Fitting a minibinder to a helical face of a ferredoxin

The surface covered by this minibinder was a helical face of a ferredoxin from Sphingomonadales. It offered a stretch of leucines, isoleucines and alanines, bordered by histidines, serines and charged residues. The binder, 80 residues long, laid two helices across it. All structures and binding effects described here were computed, not measured.

The target sequence: MKHCIDLCHDCHRVCLETLAHCLSLGGKHAEAGHINALLDCITTCSACVDLMTRNSPIHAQMCATCAEACRRCAESCEAMDDPQCRRCAEVCRACEASCREMGALAHHHA

The starting binder: SSSEELRREARRLEREIAREYAELDYLKEALRKVEKKIKESGSSEYERIYKELKREERRVERKIRRLERELERIERELRR

Folding the sequences together gives this model.
Amino acid sequence: MKHCIDLCHDCHRVCLETLAHCLSLGGKHAEAGHINALLDCITTCSACVDLMTRNSPIHAQMCATCAEACRRCAESCEAMDDPQCRRCAEVCRACEASCREMGALAHHHA
Amino acid sequence: SSSEELRREARRLEREIAREYAELDYLKEALRKVEKKIKESGSSEYERIYKELKREERRVERKIRRLERELERIERELRR
């Protein structure tokens, strides 16, 4: 759980940095679909950290949602030919994998 | 023992608070960039993004205050 929390913190931070970067670039980098993917990742990572930290009974459902948001954000970033977006995609892929694993572990606790 | 558990929790909280302040810095930078885009274009889309980021800023600020209160509580227990 601590590892997944750390990855969500990192993902949240990098997605914020990448959002600011993409807004500076403009053009396709600032298109609504890409920006919304970053915002979704930011929102779900924040929620995921909060629920995991409290060991909320619904943290697994949030982790599954966060994994999907990270997957979509990574795909969006991978379509950008940009070093910062590439870094963001890598962080999002790591977070996706960890959140997917955490989501699967929750049914073993029931 | 109990004192060691409390010290370990205090260190965890200190690290978490430091991470939240760093995230707050990135949020403020993103807000400045979005604000610039609003001035340049007047776009309602950037205004929506600004509102979403402002909401996240308030959430992080509230979380920091909660964590700082919990750290203070643990530090008081350690002084007993």

Each step made substitutions in the running best, which at first was the starting binder.

The first step was K37R+L53Q. Binder Lys37 had rested against target Leu23 and hydrogen-bonded to its backbone, while binder Leu53 sat against target Leu19 and Leu39. The pair was predicted to impair binding greatly and was dropped. No reliable bound structure emerged. A polar glutamine may be costly among leucines, but either substitution could have been responsible.

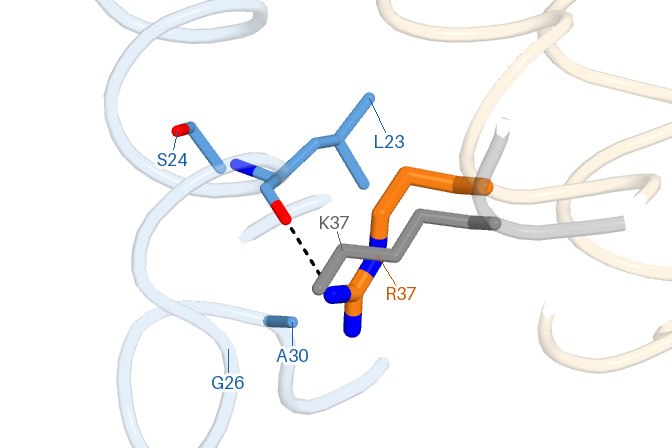
K37R near target Leu23 and Ser24, with the old side chain in gray, the new one in orange and target residues in blue. Each close-up shows one of several predicted models, with close polar atoms joined by dashes; only those that persist from model to model count as bonds in the text.

K33R changed a first-helix lysine that touched target Ala20 and hydrogen-bonded to Ser24. It was predicted to impair binding, so lysine stayed. The complex could not be modelled with confidence, though with the charge unchanged, arginine's broader tip may have been the difficulty.

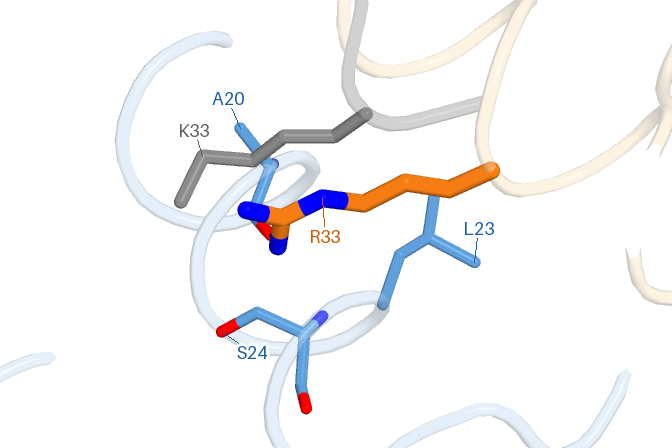
K33R beside target Ala20, Leu23 and Ser24.

Also on the first helix, A22E+Y26L replaced an alanine with no lasting target contact and a tyrosine lying across target Arg13, Leu16 and Glu17. This combination was predicted to improve binding and became the running best. Leu26 kept the tyrosine's neighbours, and Glu22 found no regular partner. Leucine may fit more comfortably, or glutamate may favor the nearby positive charge, but the contacts did not explain the gain.

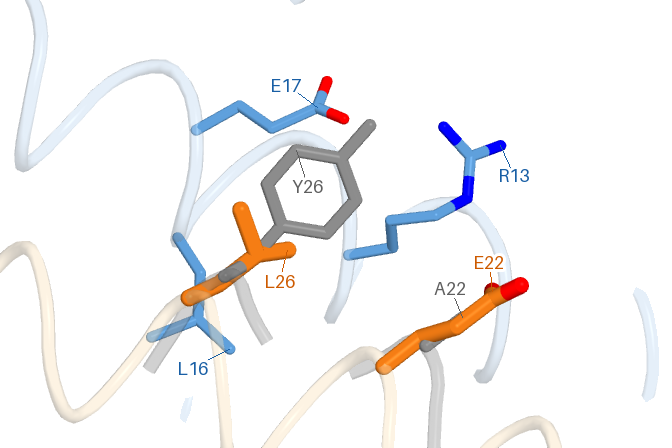
A22E+Y26L with target Arg13, Leu16 and Glu17.

Next came E16L+E56V. Binder Glu16 had only grazed target Thr53, whereas Glu56 hydrogen-bonded to target His12 and Ser46. Predicted to impair binding, the pair was discarded. Leu16 had no stable contact and Val56 just brushed target Ile42. The hydrogen bond from binder Arg19 to target His9 disappeared, as did the salt bridge from binder Arg59 to target Asp50. A nonpolar, branched valine may suit this polar helical site poorly, though Leu16 could also have contributed.

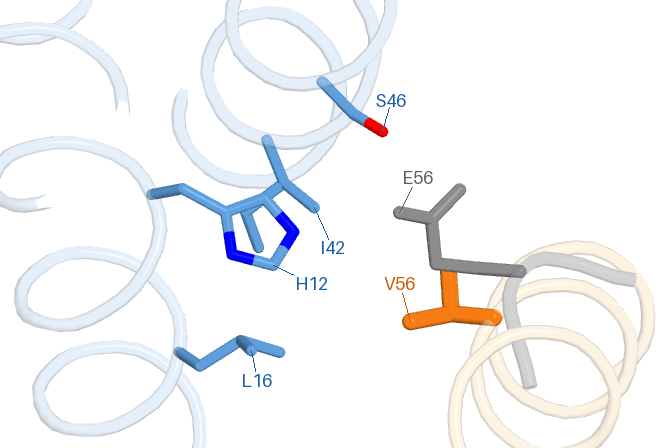
E56V among target His12, Ile42 and Ser46.

L53M altered the second-helix leucine that met target Leu19 and Leu39. Predicted binding was essentially unchanged, and leucine was retained. Met53 reached Leu19 but not Leu39, while binder Ala30 gained contact with target Ala20. A flexible hydrophobic side chain of similar size seemed an adequate stand-in.

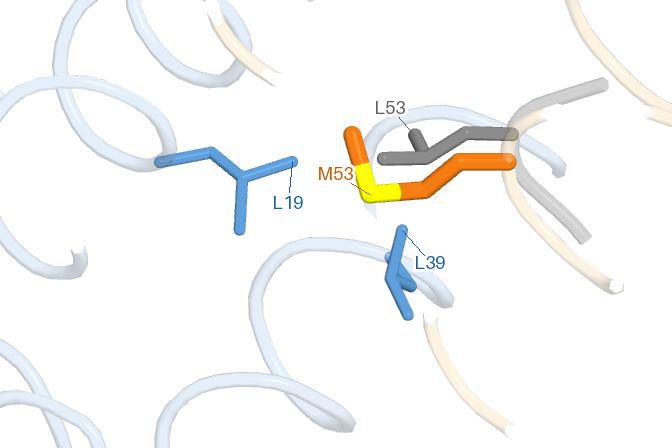
L53M next to target Leu19 and Leu39.

L53I exchanged the same leucine, with its contacts to target Leu19 and Leu39, for its isomer. This was predicted to leave binding about the same and was not adopted. Ile53 held only Leu19. Small shifts elsewhere may have balanced out: binder Ala30 reached target Leu19, for example, while binder Lys33 left target Ala20.

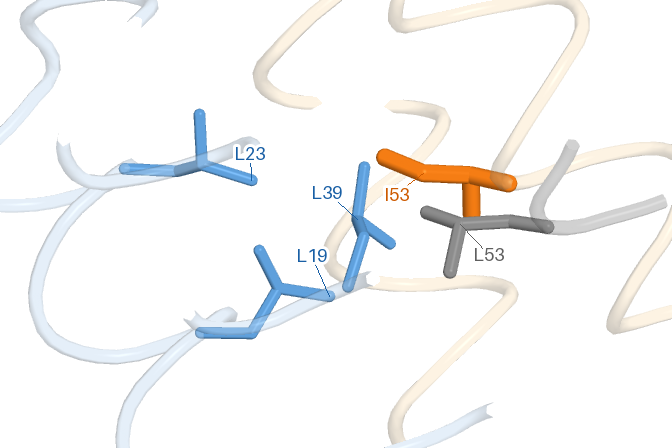
L53I with target Leu19, Leu23 and Leu39.

E56N put a shorter, neutral side chain in place of the glutamate bonded to target His12 and Ser46. The prediction showed no real change in binding, and glutamate stayed. Asn56 made no persistent contact, and binder Arg59 lost its links to target Ser46 and Asp50. These polar bonds therefore looked dispensable, which suggests that their loss alone did not explain the E16L+E56V result.

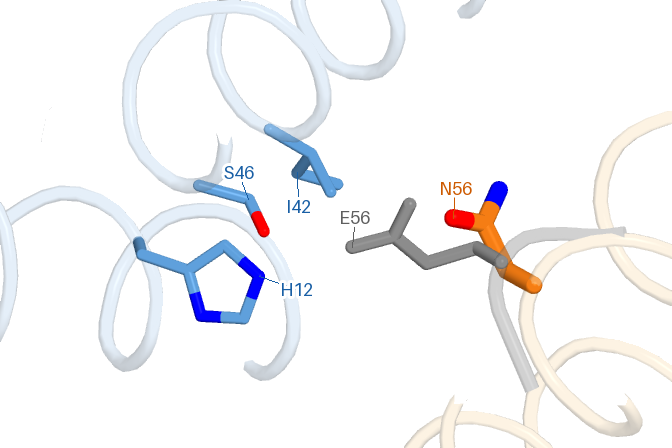
E56N near target His12, Ile42 and Ser46.

E29Q+E52S removed two binder glutamates at the margins, Glu29 skimming target Ala20 and Glu52 skimming target Leu39. Together they were predicted to improve binding, and both were carried forward. Gln29 had no consistent partner, and Ser52 still hardly reached Leu39. Nearby, binder Tyr46 gained a hydrogen bond to the backbone of target Ala30, and binder Ile49 met target Ala32, although binder Arg19 lost target His9. Removing charge beside a hydrophobic surface may have helped, but neither substitution was tested alone.

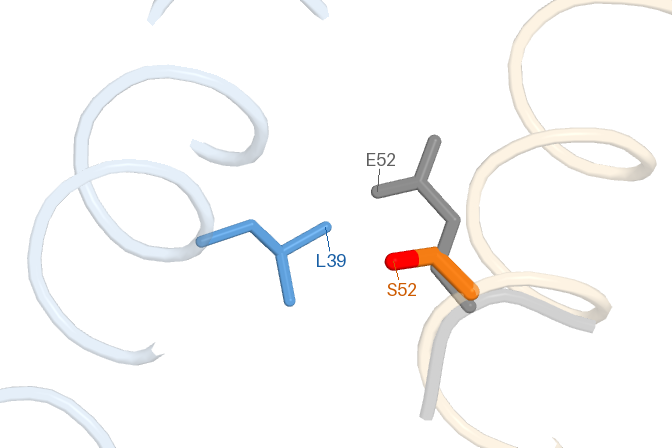
E52S beside target Leu39.

I49W enlarged a second-helix residue surrounded by target Ala32, Ile35, Asn36 and Leu39. The substitution was predicted to improve binding and joined the running best. Trp49 kept the contacts with Ala32, Ile35 and Leu39 and formed a hydrogen bond to Asn36. Tryptophan probably suited this mixed patch because its broad ring covers nonpolar surface while its NH can donate a hydrogen bond.

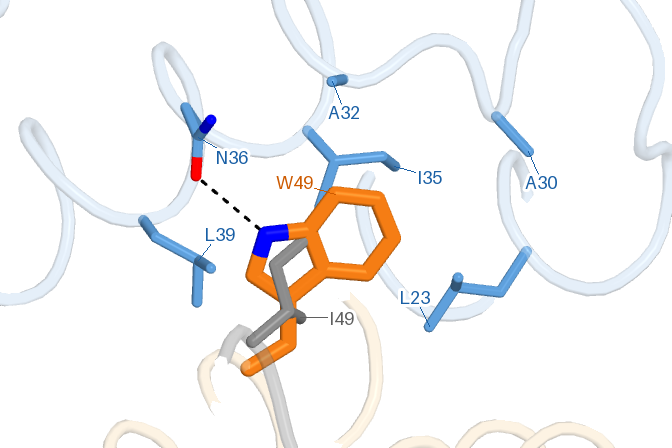
I49W among target Ala32, Ile35, Asn36 and Leu39.

W49H+L53W replaced that tryptophan, with its bond to target Asn36, and the leucine lying against target Leu19 and Leu39. The step was predicted to impair binding severely and was rejected. There was no trustworthy complex to inspect. Histidine may have covered too little of the patch, or tryptophan may have crowded the space that leucine had filled.

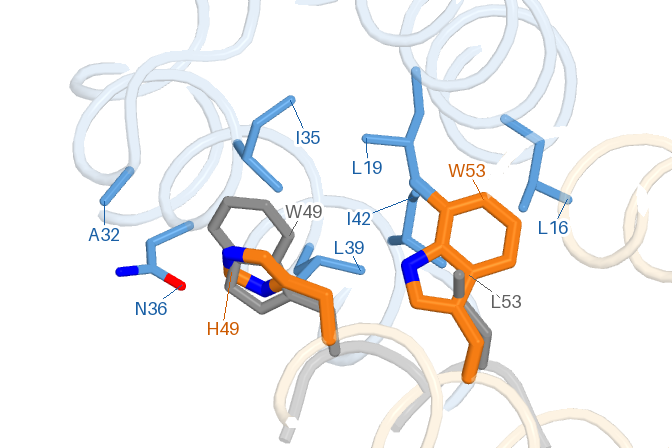
W49H+L53W with target Leu19, Ile35, Asn36 and Leu39.

In E20H+W49V, the outgoing Glu20 had made glancing contact with target His9, while Trp49 had engaged target Ala32, Ile35, Asn36 and Leu39. A large impairment of binding was predicted, and neither substitution was kept. His20 did not settle on the target. Val49 retained Ile35 and Leu39 but lost Ala32 and the Asn36 hydrogen bond. The smaller side chain at position 49 was the likelier cause, though the pairing left that unproven.

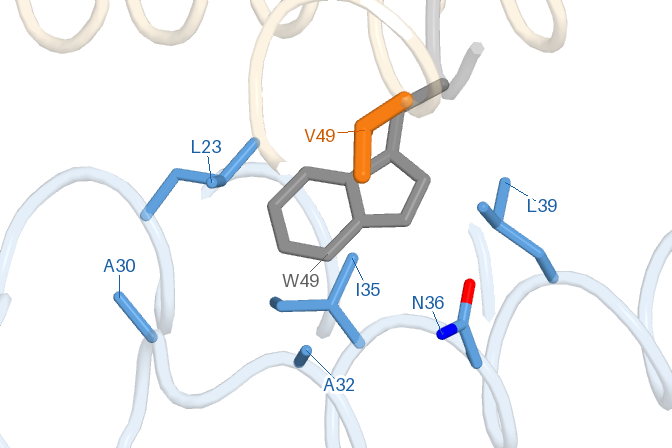
W49V facing target Ala32, Ile35, Asn36 and Leu39.

E23M+L26R changed the middle of the first helix. Binder Glu23 had hydrogen-bonded to target His12 and lain against His12, Arg13 and Leu16, while binder Leu26 touched target Leu16 and Glu17. The two were predicted to impair binding sharply, leaving the running best as it was. Met23 kept the neighbours but not the hydrogen bond, and Arg26 formed a salt bridge with Glu17 while leaving Leu16. Binder Lys33 also lost its hold on target Leu23 and Ser24. The new charge pair apparently could not make up for these losses.

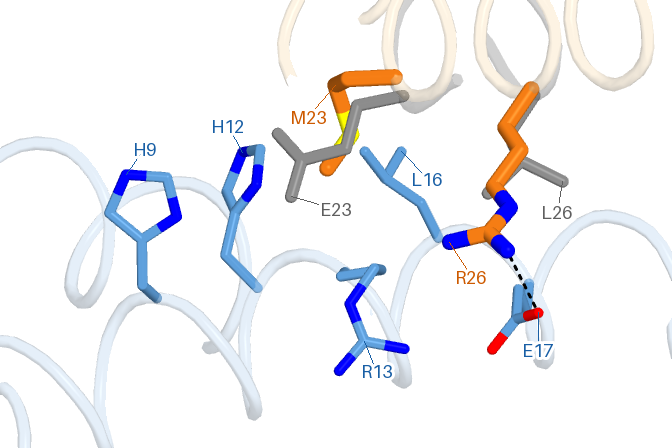
E23M+L26R near target His12, Arg13, Leu16 and Glu17.

Further along the second helix, K63R replaced a lysine that scarcely reached target His9 and Val49. It was predicted to improve binding and was kept. Arg63 lay against target Val49 and Asp50, with a hydrogen bond to Ser46 and a salt bridge to Asp50. Arginine's longer reach and branched tip probably let it serve both polar partners. On the other helix, binder Arg19 gained a salt bridge to target Asp6, though it also approached the like charge of target Arg13.

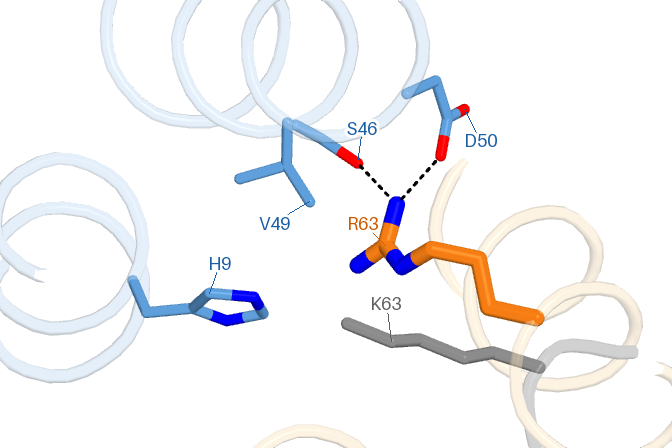
K63R with target His9, Ser46, Val49 and Asp50.

E20N+R79A changed a glutamate at the fringe of target His9 and an arginine near the binder's end with no sustained target contact. Binding was predicted to stay much the same, and the pair was set aside. Asn20 remained marginal and Ala79 unengaged, as might be expected of positions that contribute little.

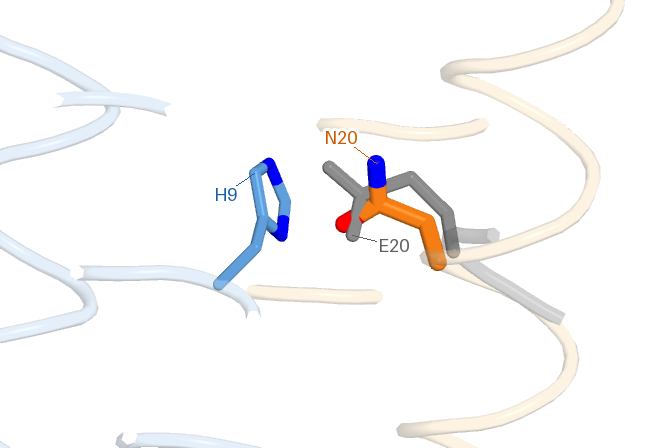
E20N beside target His9.

L53I was then tried in the updated running best, where Leu53 still contacted target Leu19 and Leu39. This time it was predicted to impair binding, and leucine remained. Ile53 again held only Leu19, while binder Arg19 and Glu23 lost their bonds to target Asp6 and His9, respectively. Since losing Leu39 had been tolerated before, the cost probably depended on the changed surroundings, perhaps including Trp49 one helical turn away.

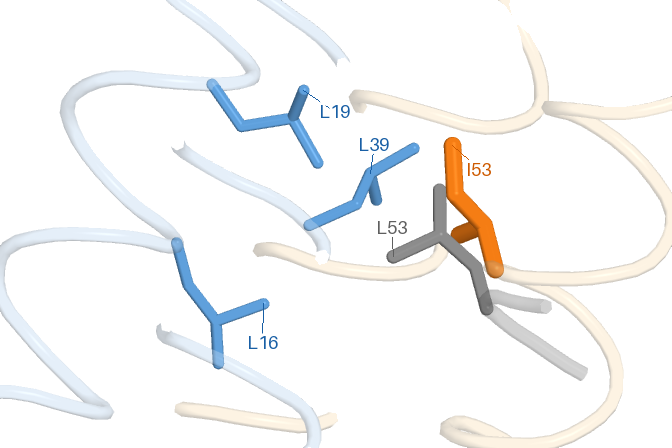
L53I near target Leu16, Leu19 and Leu39.

W49I restored the original isoleucine in place of a tryptophan that now touched target Leu23, Ala32, Ile35 and Leu39 and bonded to Asn36. The reversal was predicted to impair binding greatly and was not kept. Ile49 touched Ile35, Asn36 and Leu39 but made no hydrogen bond, and binder Leu53 lost target Leu19. As a lone substitution, it supported the view that tryptophan's breadth and hydrogen bond mattered here.

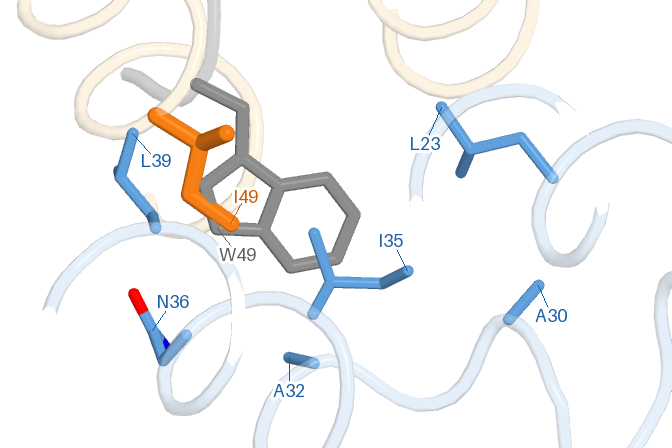
W49I among target Leu23, Ala32, Ile35, Asn36 and Leu39.

The best design overall carried A22E+Y26L+E29Q+I49W+E52S+K63R and was predicted to bind far better than the starting binder.

Its sequence: SSSEELRREARRLEREIAREYEELDLLKQALRKVEKKIKESGSSEYERWYKSLKREERRVERRIRRLERELERIERELRR

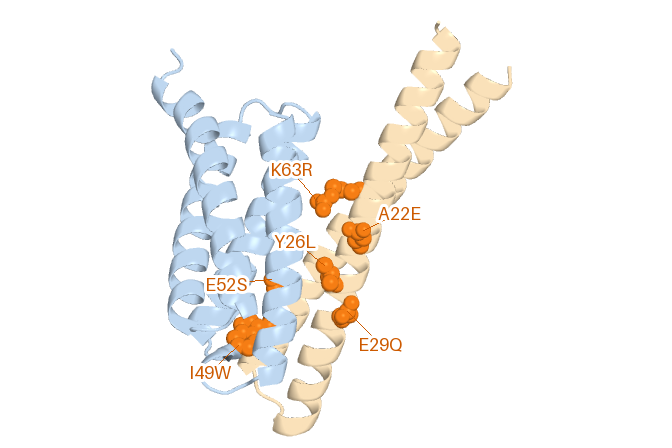
The whole final complex, with the target in pale blue, the binder in pale orange and side chains that differ from the start as orange spheres.

For this target, the predictions favor a hydrophobic centre flanked by polar contacts. The clearest preferences are tryptophan at binder position 49, covering the patch around target Ile35 and Leu39 while bonding to Asn36, and arginine at binder position 63, reaching target Ser46 and Asp50. Between them, position 53 suits a medium-sized hydrophobic residue against target Leu19, with leucine the safest choice and methionine tolerated when tried.

On the binder's first helix, the predictions favor lysine at 33, by target Ser24. Evidence from paired substitutions also supports glutamate at 23 by target His12, leucine at 26 by target Leu16, and neutral residues at 29 and, on the second helix, 52. They argue against a smaller side chain at 49, arginine at 33 and isoleucine at 53 in the final setting. Less certainly, because these came in pairs, they disfavor glutamine or tryptophan at 53, methionine at 23, and arginine at 26 or 37.